A histidine stands on a helix of the target, a Sel1 repeat-containing protein from Alphaproteobacteria, between a tyrosine and arginine on one side and a series of acidic side chains on the other. A helical minibinder of 76 residues is modelled across this surface. All structures and outcomes here are computed, and none is measured.

Target sequence: MFERGAALGDDYCMSRLAHMFDVGTGVPVDKDRAMRLYRRAWRIGRNIAAGNNIAILYRERGNLRAMFQWFTRVAETGDGSAQLDIAKCYLDGTGVRADRQMALRSLTAAVRSDYISEYEREEAQALLATLSLKAV

Starting binder: LERELRALRVSLDNLPFGVTKAVRNVGWEIEQAIKRGGDKEKLEKAAEAADKFAEAFKKLYIEASKAYDELAEAAS

Predicted structure:
């Protein structure tokens, strides 16, 4: 099903196919093929799920700078989940130099995003409140 | 009918991305806790439970997809 959509250039179907190889749904796990398919989905349609999963695959490989760069690209589209992820990176210096002000900006964006789950928004709000209490 | 079936398919298709990301974030945090000197035995058991959750969800998603296909076929 998704293979035919991917052949037609549908970034949604391509990211679904990539995910099947990434987690092994109906096929053996193949992380390299998953990465290639995610990258194509991002290239043709800026597929948000693909961008998030590229970042996670780099995290699994230990390339934290590339992970951060990819989450940043996704966050720039307005994705609140990625905005929360880069905020955490700024808080603890994962893949980027720790930066409290950039963390605050990223958390504020995540809280305001229309593209974030309720649980992620609550986490972003809690982190933002914690940082505000320690601001001096 | 066709609109509602499409909406259900889209909802079903999106679930694996969210669940996968959340489970992998759990795994990442467990890994960091081990590196920071956490209780390795306890945290490795938590990682195993996260893997079990991911496998259980994958099976559930496959069965839900099959059930959707039957629904869509019957409604066509």
């Amino acid at each position: 099903m998704f293979e035919r959509g991917a052949a037609l250039g549908d970034d949604y179907c391509m990211s679904r196919l990539a995910h099947m190889f990434d987690v092994g749904t109906g096929v053996p796990v193949d992380k390299d093929r998953a990465m290639r398919l995610y990258r194509r989905a991002w290239r043709i349609g800026r597929n948000i799920a693909a961008g998030n999963n590229i970042a996670i695959l780099y995290r699994e490989r230990g390339n934290l700078r590339a992970m951060f760069q990819w989450f940043t690209r996704v966050a720039e589209t307005g994705d609140g989940s990625a905005q929360l992820d880069i905020a955490k990176c700024y808080l603890d210096g994962t893949g980027v130099r720790a930066d409290r002000q950039m963390a605050l900006r990223s958390l504020t964006a995540a809280v305001r995003s229309d593209y974030i789950s309720e649980y992620e928004r609550e986490e972003a709000q809690a982190l933002l409140a914690t940082l505000s209490l320690k601001a001096v | 009918l066709e609109r509602e079936l499409r909406a259900l398919r889209v909802s079903l298709d999106n679930l694996p991305f969210g669940v996968t990301k959340a489970v992998r974030n759990v795994g990442w945090e467990i890994e960091q806790a081990i590196k920071r000197g956490g209780d390795k035995e306890k945290l490795e058991k938590a990682a195993e439970a996260a893997d079990k959750f991911a496998e259980a969800f994958k099976k559930l998603y496959i069965e839900a997809s099959k059930a959707y296909d039957e629904l869509a076929e019957a409604a066509s």

Each candidate is made from the template, the best design so far, and compared with it. Mutations always refer to the binder.

The first candidate is F17W+R24K. On the binder's first helix, F17 rests against target S15, R16, H19 and A49, while R24 forms salt bridges with target D22 and E60. Predicted binding is worse than the template's, and no reliable arrangement of the complex emerges. Tryptophan may be too bulky, or lysine may lack the reach of arginine's broad guanidinium group.

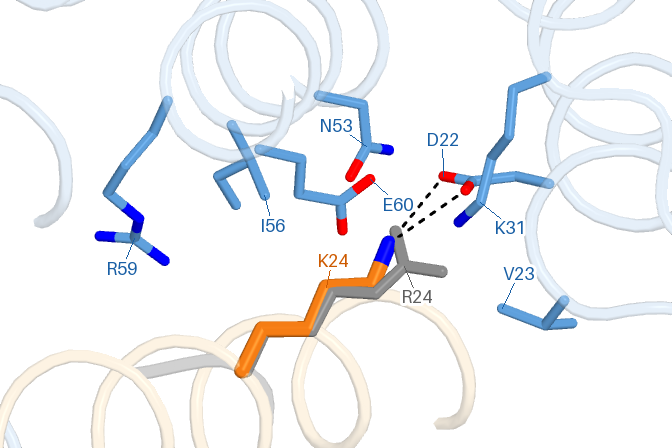
R24K near target D22, I56 and E60, with the old side chain gray, the new one orange and target residues blue. Dashes in these pictures mark polar contacts in a single prediction; a bond that most other predictions lack is treated as absent in the text.

D13I+F17M changes the same phenylalanine and an aspartate that hydrogen-bonds to target Y12 and R16. The computed effect is roughly neutral, and the template stays. I13 keeps only a packing contact with target Y12, which binder V10 now also touches, while M17 meets all of phenylalanine's partners. Nonpolar contact may compensate for the lost hydrogen bonds.

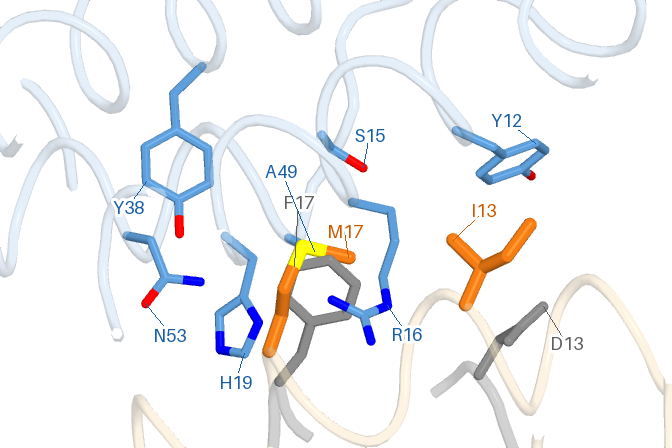
D13I+F17M beside target Y12, R16, H19 and A49.

T20H+N25W replaces a threonine hydrogen-bonded to target H19 and an asparagine hydrogen-bonded to target R59. It loses heavily on predicted affinity, and the binder finds no dependable placement. Both new side chains are larger rings, so crowding is a plausible cause.

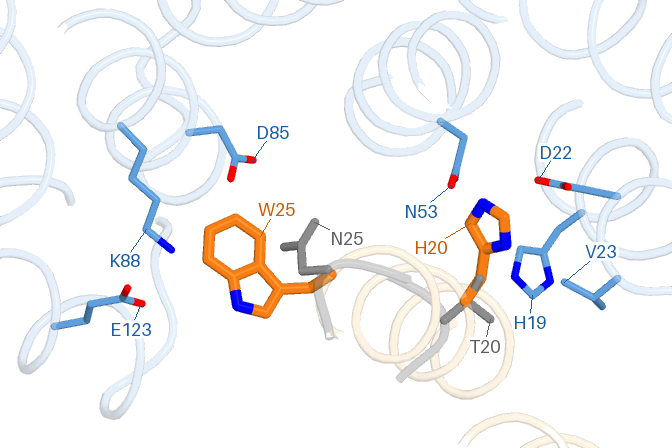
T20H+N25W laid onto the template's pose, near target H19, V23 and D85.

T20S+V26L alters that threonine again, along with a valine that has no lasting target contact. The pair confers improved predicted binding and becomes the template. S20 retains the hydrogen bond and packing with target H19, L26 stays off the interface, and binder Y61 loses its hydrogen bond to target R16. The contacts do not explain the gain, although serine and leucine both generally suit helices better than the beta-branched residues they replace.

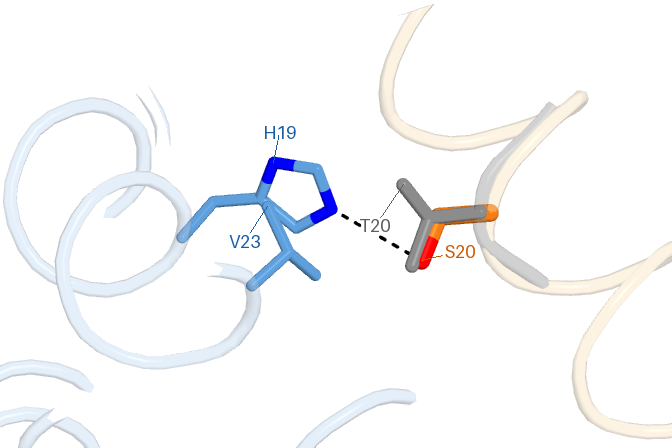
T20S beside target H19 and V23.

K21E+N25Q changes the asparagine at target R59 and a lysine that hydrogen-bonds to target N52 and S81, lies against I56 and forms a salt bridge with D85. Predicted binding is pushed far downward, leaving no credible model of the complex. Glutamate would face the like charge of target D85, a likely penalty, though the glutamine may contribute.

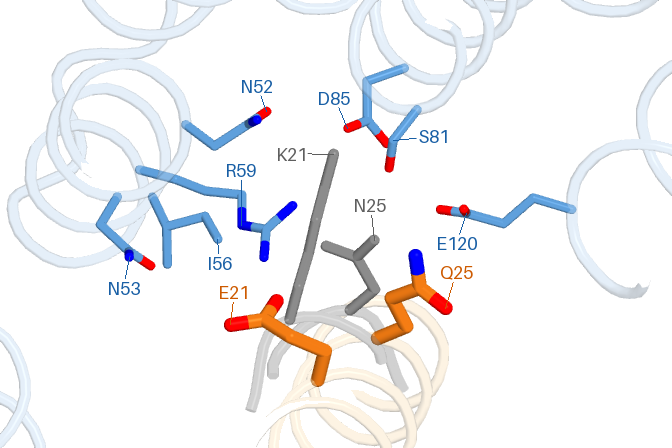
K21E+N25Q laid onto the template's pose, near target N52, R59, S81 and D85.

K21H+R24L removes both the lysine paired with target D85 and the arginine paired with target D22 and E60. The consequence is a large predicted loss, with the binder's position unresolved. Histidine is short and mostly neutral and leucine is nonpolar, so these acidic groups probably go without partners.

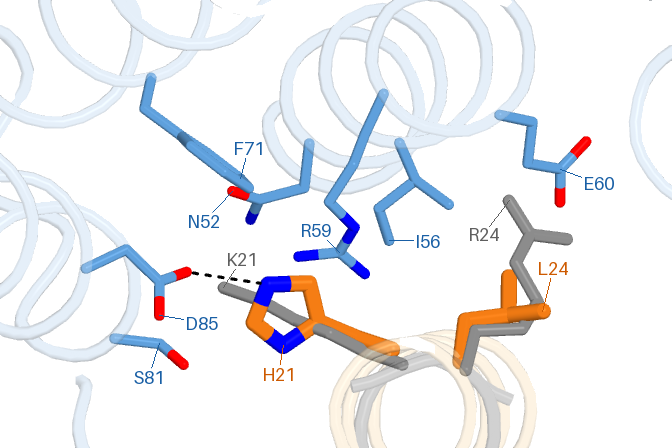
K21H+R24L among target N52, I56, E60 and D85.

K21H+K58R combines that substitution at the lysine facing target D85 with one on the second helix, where K58 hydrogen-bonds to the backbone of target V23 and touches T25. Modelled binding is far worse than the template's, again without a trustworthy placement. Since K58R preserves charge, suspicion falls mainly on the histidine.

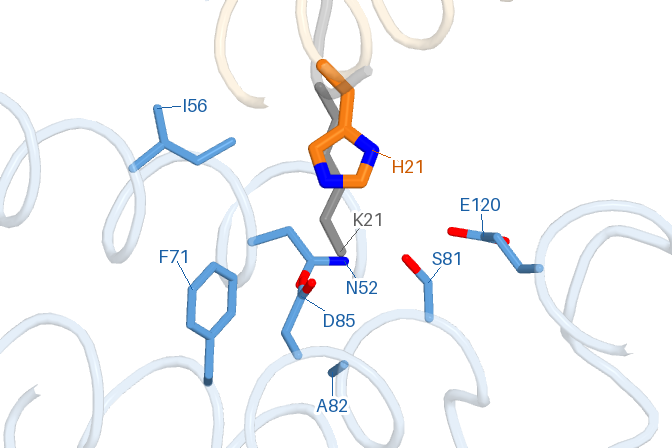
K21H near target N52, I56, S81 and D85.

R24K+W28Y changes the arginine bridging target D22 and E60 and a tryptophan lying against target R59 and L64. The pair is predicted to be strongly destabilizing for binding. The binder shifts, K24 keeps the salt bridge to target D22 but not E60, and Y28 touches target R59 but not L64. Each replacement preserves the chemical class yet appears to span less of the site.

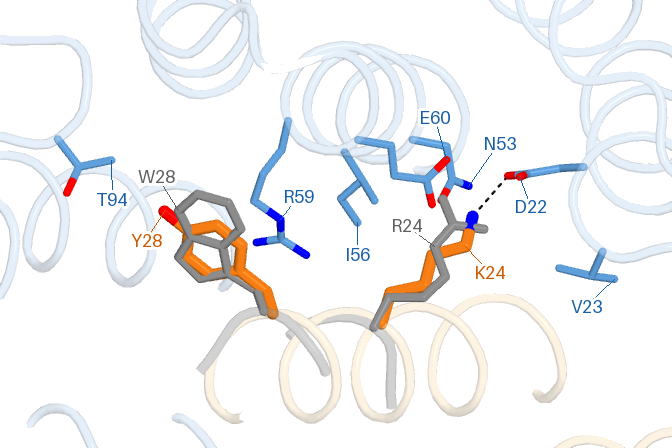
R24K+W28Y near target D22, R59 and E60.

N14E+P16Y replaces an asparagine without persistent target contact and a proline that only grazes target H19. It wins on predicted affinity and is carried forward as the template. E14 remains out of contact, but Y16 lies against target H19 and T25 and hydrogen-bonds to the latter. Elsewhere some packing is lost, while binder R6 and R9 reach target L8 and R16. The tyrosine probably helps by covering new surface, and removing a proline may also steady the helix.

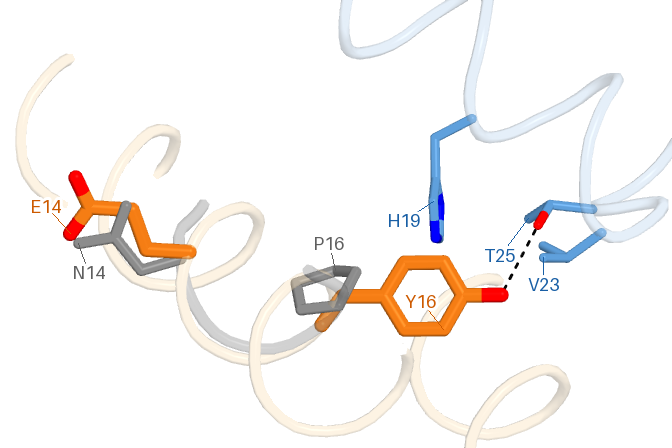
N14E+P16Y, with target H19, V23 and T25.

D13V+R24E alters an aspartate that now forms a salt bridge with target R16, and the arginine serving target D22 and E60. It confers greatly diminished predicted binding, and no convincing complex forms in the model. Because isoleucine was tolerated at position 13 in an earlier pairing, the charge reversal beside the target's carboxylates is the likelier cause.

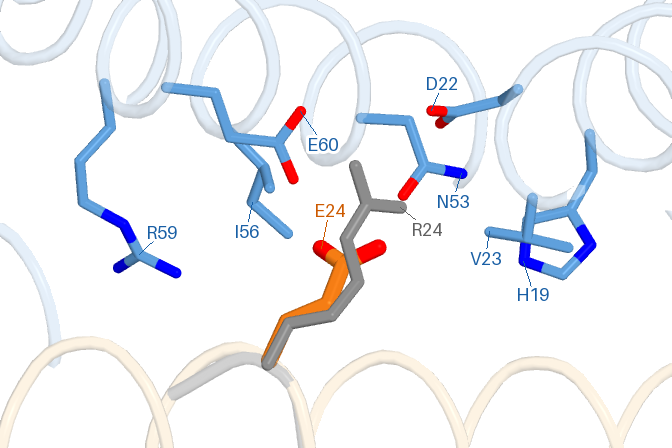
R24E laid onto the template's pose, near target D22, R59 and E60.

R3S+S20V changes an arginine with no regular target partner and the serine hydrogen-bonded to target H19. Predicted binding hardly moves, so the template is retained. S3 likewise makes no stable contact, and V20 packs against target H19 in place of the hydrogen bond. Compact size may matter more here than a hydroxyl group.

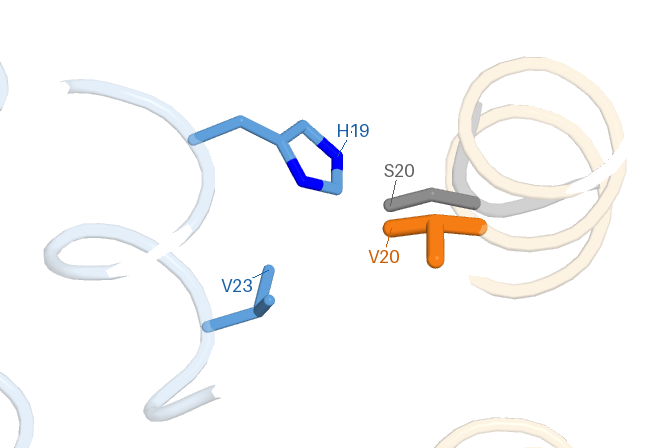
S20V beside target H19 and V23.

E2D+N25Y replaces a glutamate that brushes target G5 and the asparagine bonded to target R59. The result is a large loss in computed binding. D2 has no lasting contact, while Y25 packs against target I56 and D85 and hydrogen-bonds to D85. However, the binder shifts, its K21 loses target N52 and I56, and its F17 loses target A49. The ring seems to gain contacts by displacing more useful ones.

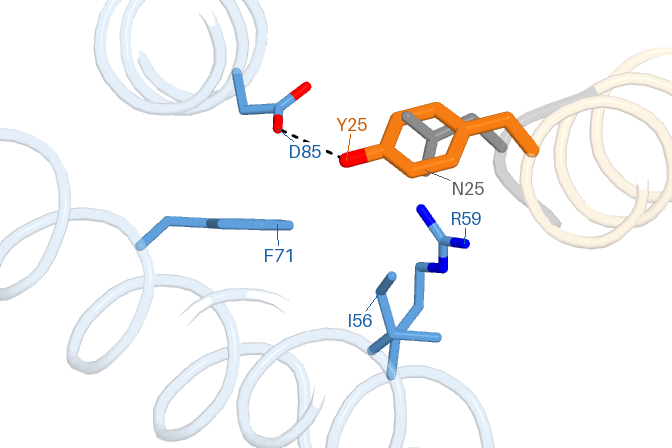
N25Y among target I56, R59, F71 and D85.

I34K+R36K changes an isoleucine off the interface and an arginine that scarcely reaches target D92. Predicted binding is better than the template's, and this candidate replaces it. Neither lysine holds a target contact, but binder N25 gains a hydrogen bond to target D85 and binder R9 stops packing against target R16. Any benefit is presumably indirect, and the contacts leave its origin unclear.

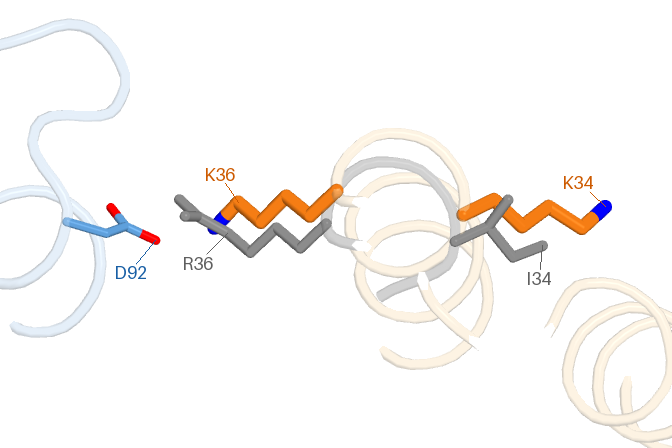
I34K+R36K, with target D92.

K21R+K58E alters the lysine held among target N52, S81 and D85, and the lysine bonded to the backbone of target V23. The pair is computed to destabilize binding severely. R21 still meets target N52 and S81 but loses D85 and I56. E58 gives up the backbone bond and hydrogen-bonds to target T25, which binder Y16 no longer touches. Positive charge alone may be insufficient at position 21, though the charge reversal at 58 could also account for the decline.

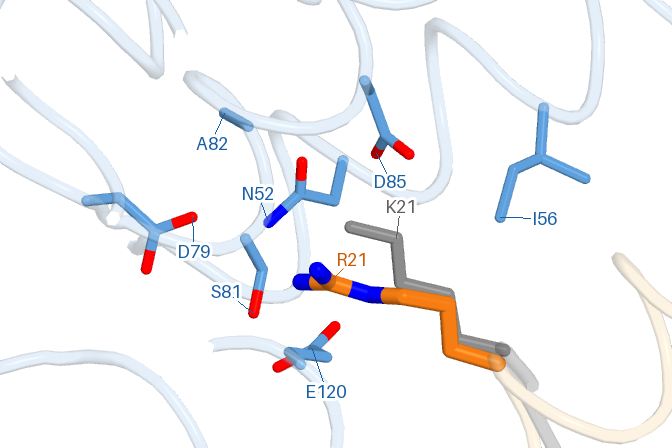
K21R near target N52, I56, S81 and D85.

Y16P+A72V restores proline in place of the tyrosine covering target H19 and T25, and changes an alanine outside the interface. It loses on predicted affinity. P16 makes only glancing contact with target H19, V72 has no stable partner, and binder N25 loses its bond to target D85. This supports the earlier inference that the tyrosine is useful, although it is never changed alone.

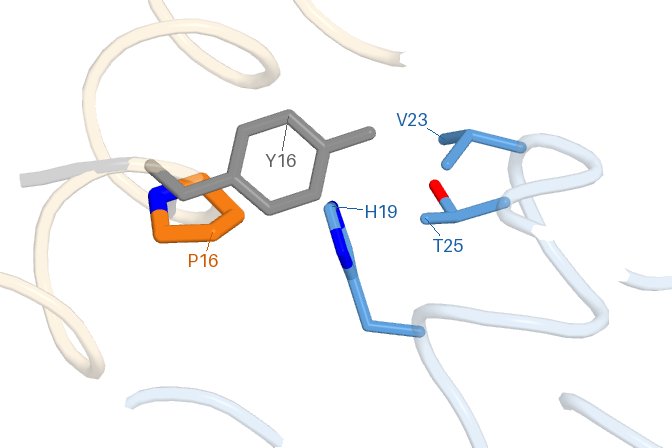
Y16P beside target H19, V23 and T25.

R24D+Y61H replaces the arginine paired with target D22 and E60, and a tyrosine that in this template hydrogen-bonds to target R16 and touches T25. The pair confers much weaker predicted binding. D24 retains only packing with target I56, H61 loses steady contact, and binder Y16 and S20 lose their hydrogen bonds to the target. Acid facing acid is probably unfavorable, and the smaller ring at 61 may add to the cost.

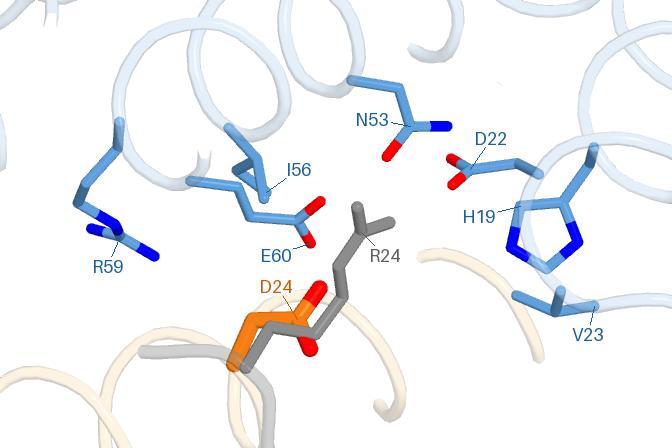
R24D near target D22, I56 and E60.

F17R+R24L changes the phenylalanine resting on target H19 and A49, together with the arginine at target D22 and E60. Predicted binding drops sharply, and the binder cannot be placed with confidence. Leucine cannot form salt bridges, and an arginine at 17 would bring positive charge close to target R16, so either mutation could be responsible.

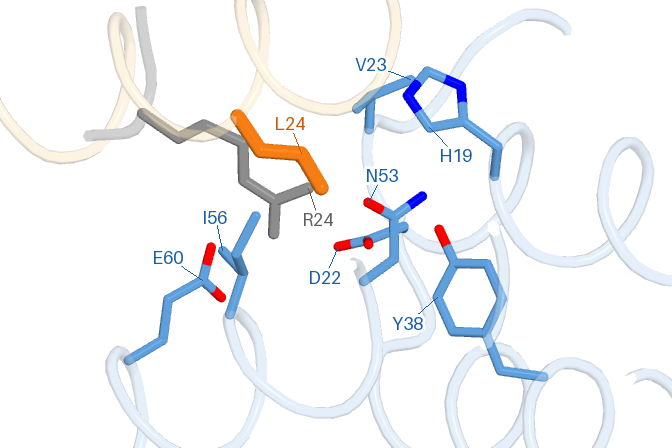
R24L near target D22, I56 and E60.

The best design overall is the I34K+R36K candidate, which carries T20S+V26L+N14E+P16Y+I34K+R36K relative to the start. Its predicted binding is far better than the starting binder's, and its interface is modelled with confidence.

Final binder: LERELRALRVSLDELYFGVSKAVRNLGWEIEQAKKKGGDKEKLEKAAEAADKFAEAFKKLYIEASKAYDELAEAAS

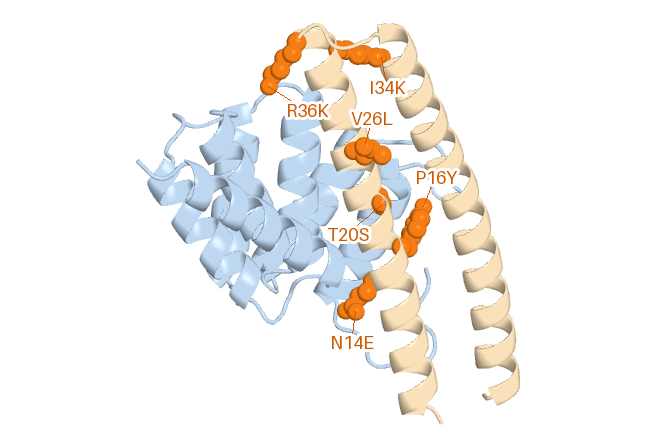
The whole final complex, with the target pale blue, the binder pale orange and side chains that differ from the start as orange spheres.

The predictions favor a binder with lysine at 21, reaching target N52, S81 and D85, and arginine at 24, bridging target D22 and E60. Every candidate that changes either is predicted to bind worse, even with charge preserved, although each also carries a second mutation. Around target H19, the models favor tyrosine at binder position 16, phenylalanine or perhaps methionine at 17, and a compact residue such as serine or valine at 20. Binder position 13 appears to accept aspartate or isoleucine against target Y12.

The favored design also keeps asparagine at 25 between target R59 and D85, tryptophan at 28 against target R59 and L64, and K58, Y61 and I62 of its second helix against target T25. The predictions argue against acidic or neutral replacements at binder positions 21 and 24, bulky rings at 20 and 25, tryptophan or arginine at 17, and proline at 16.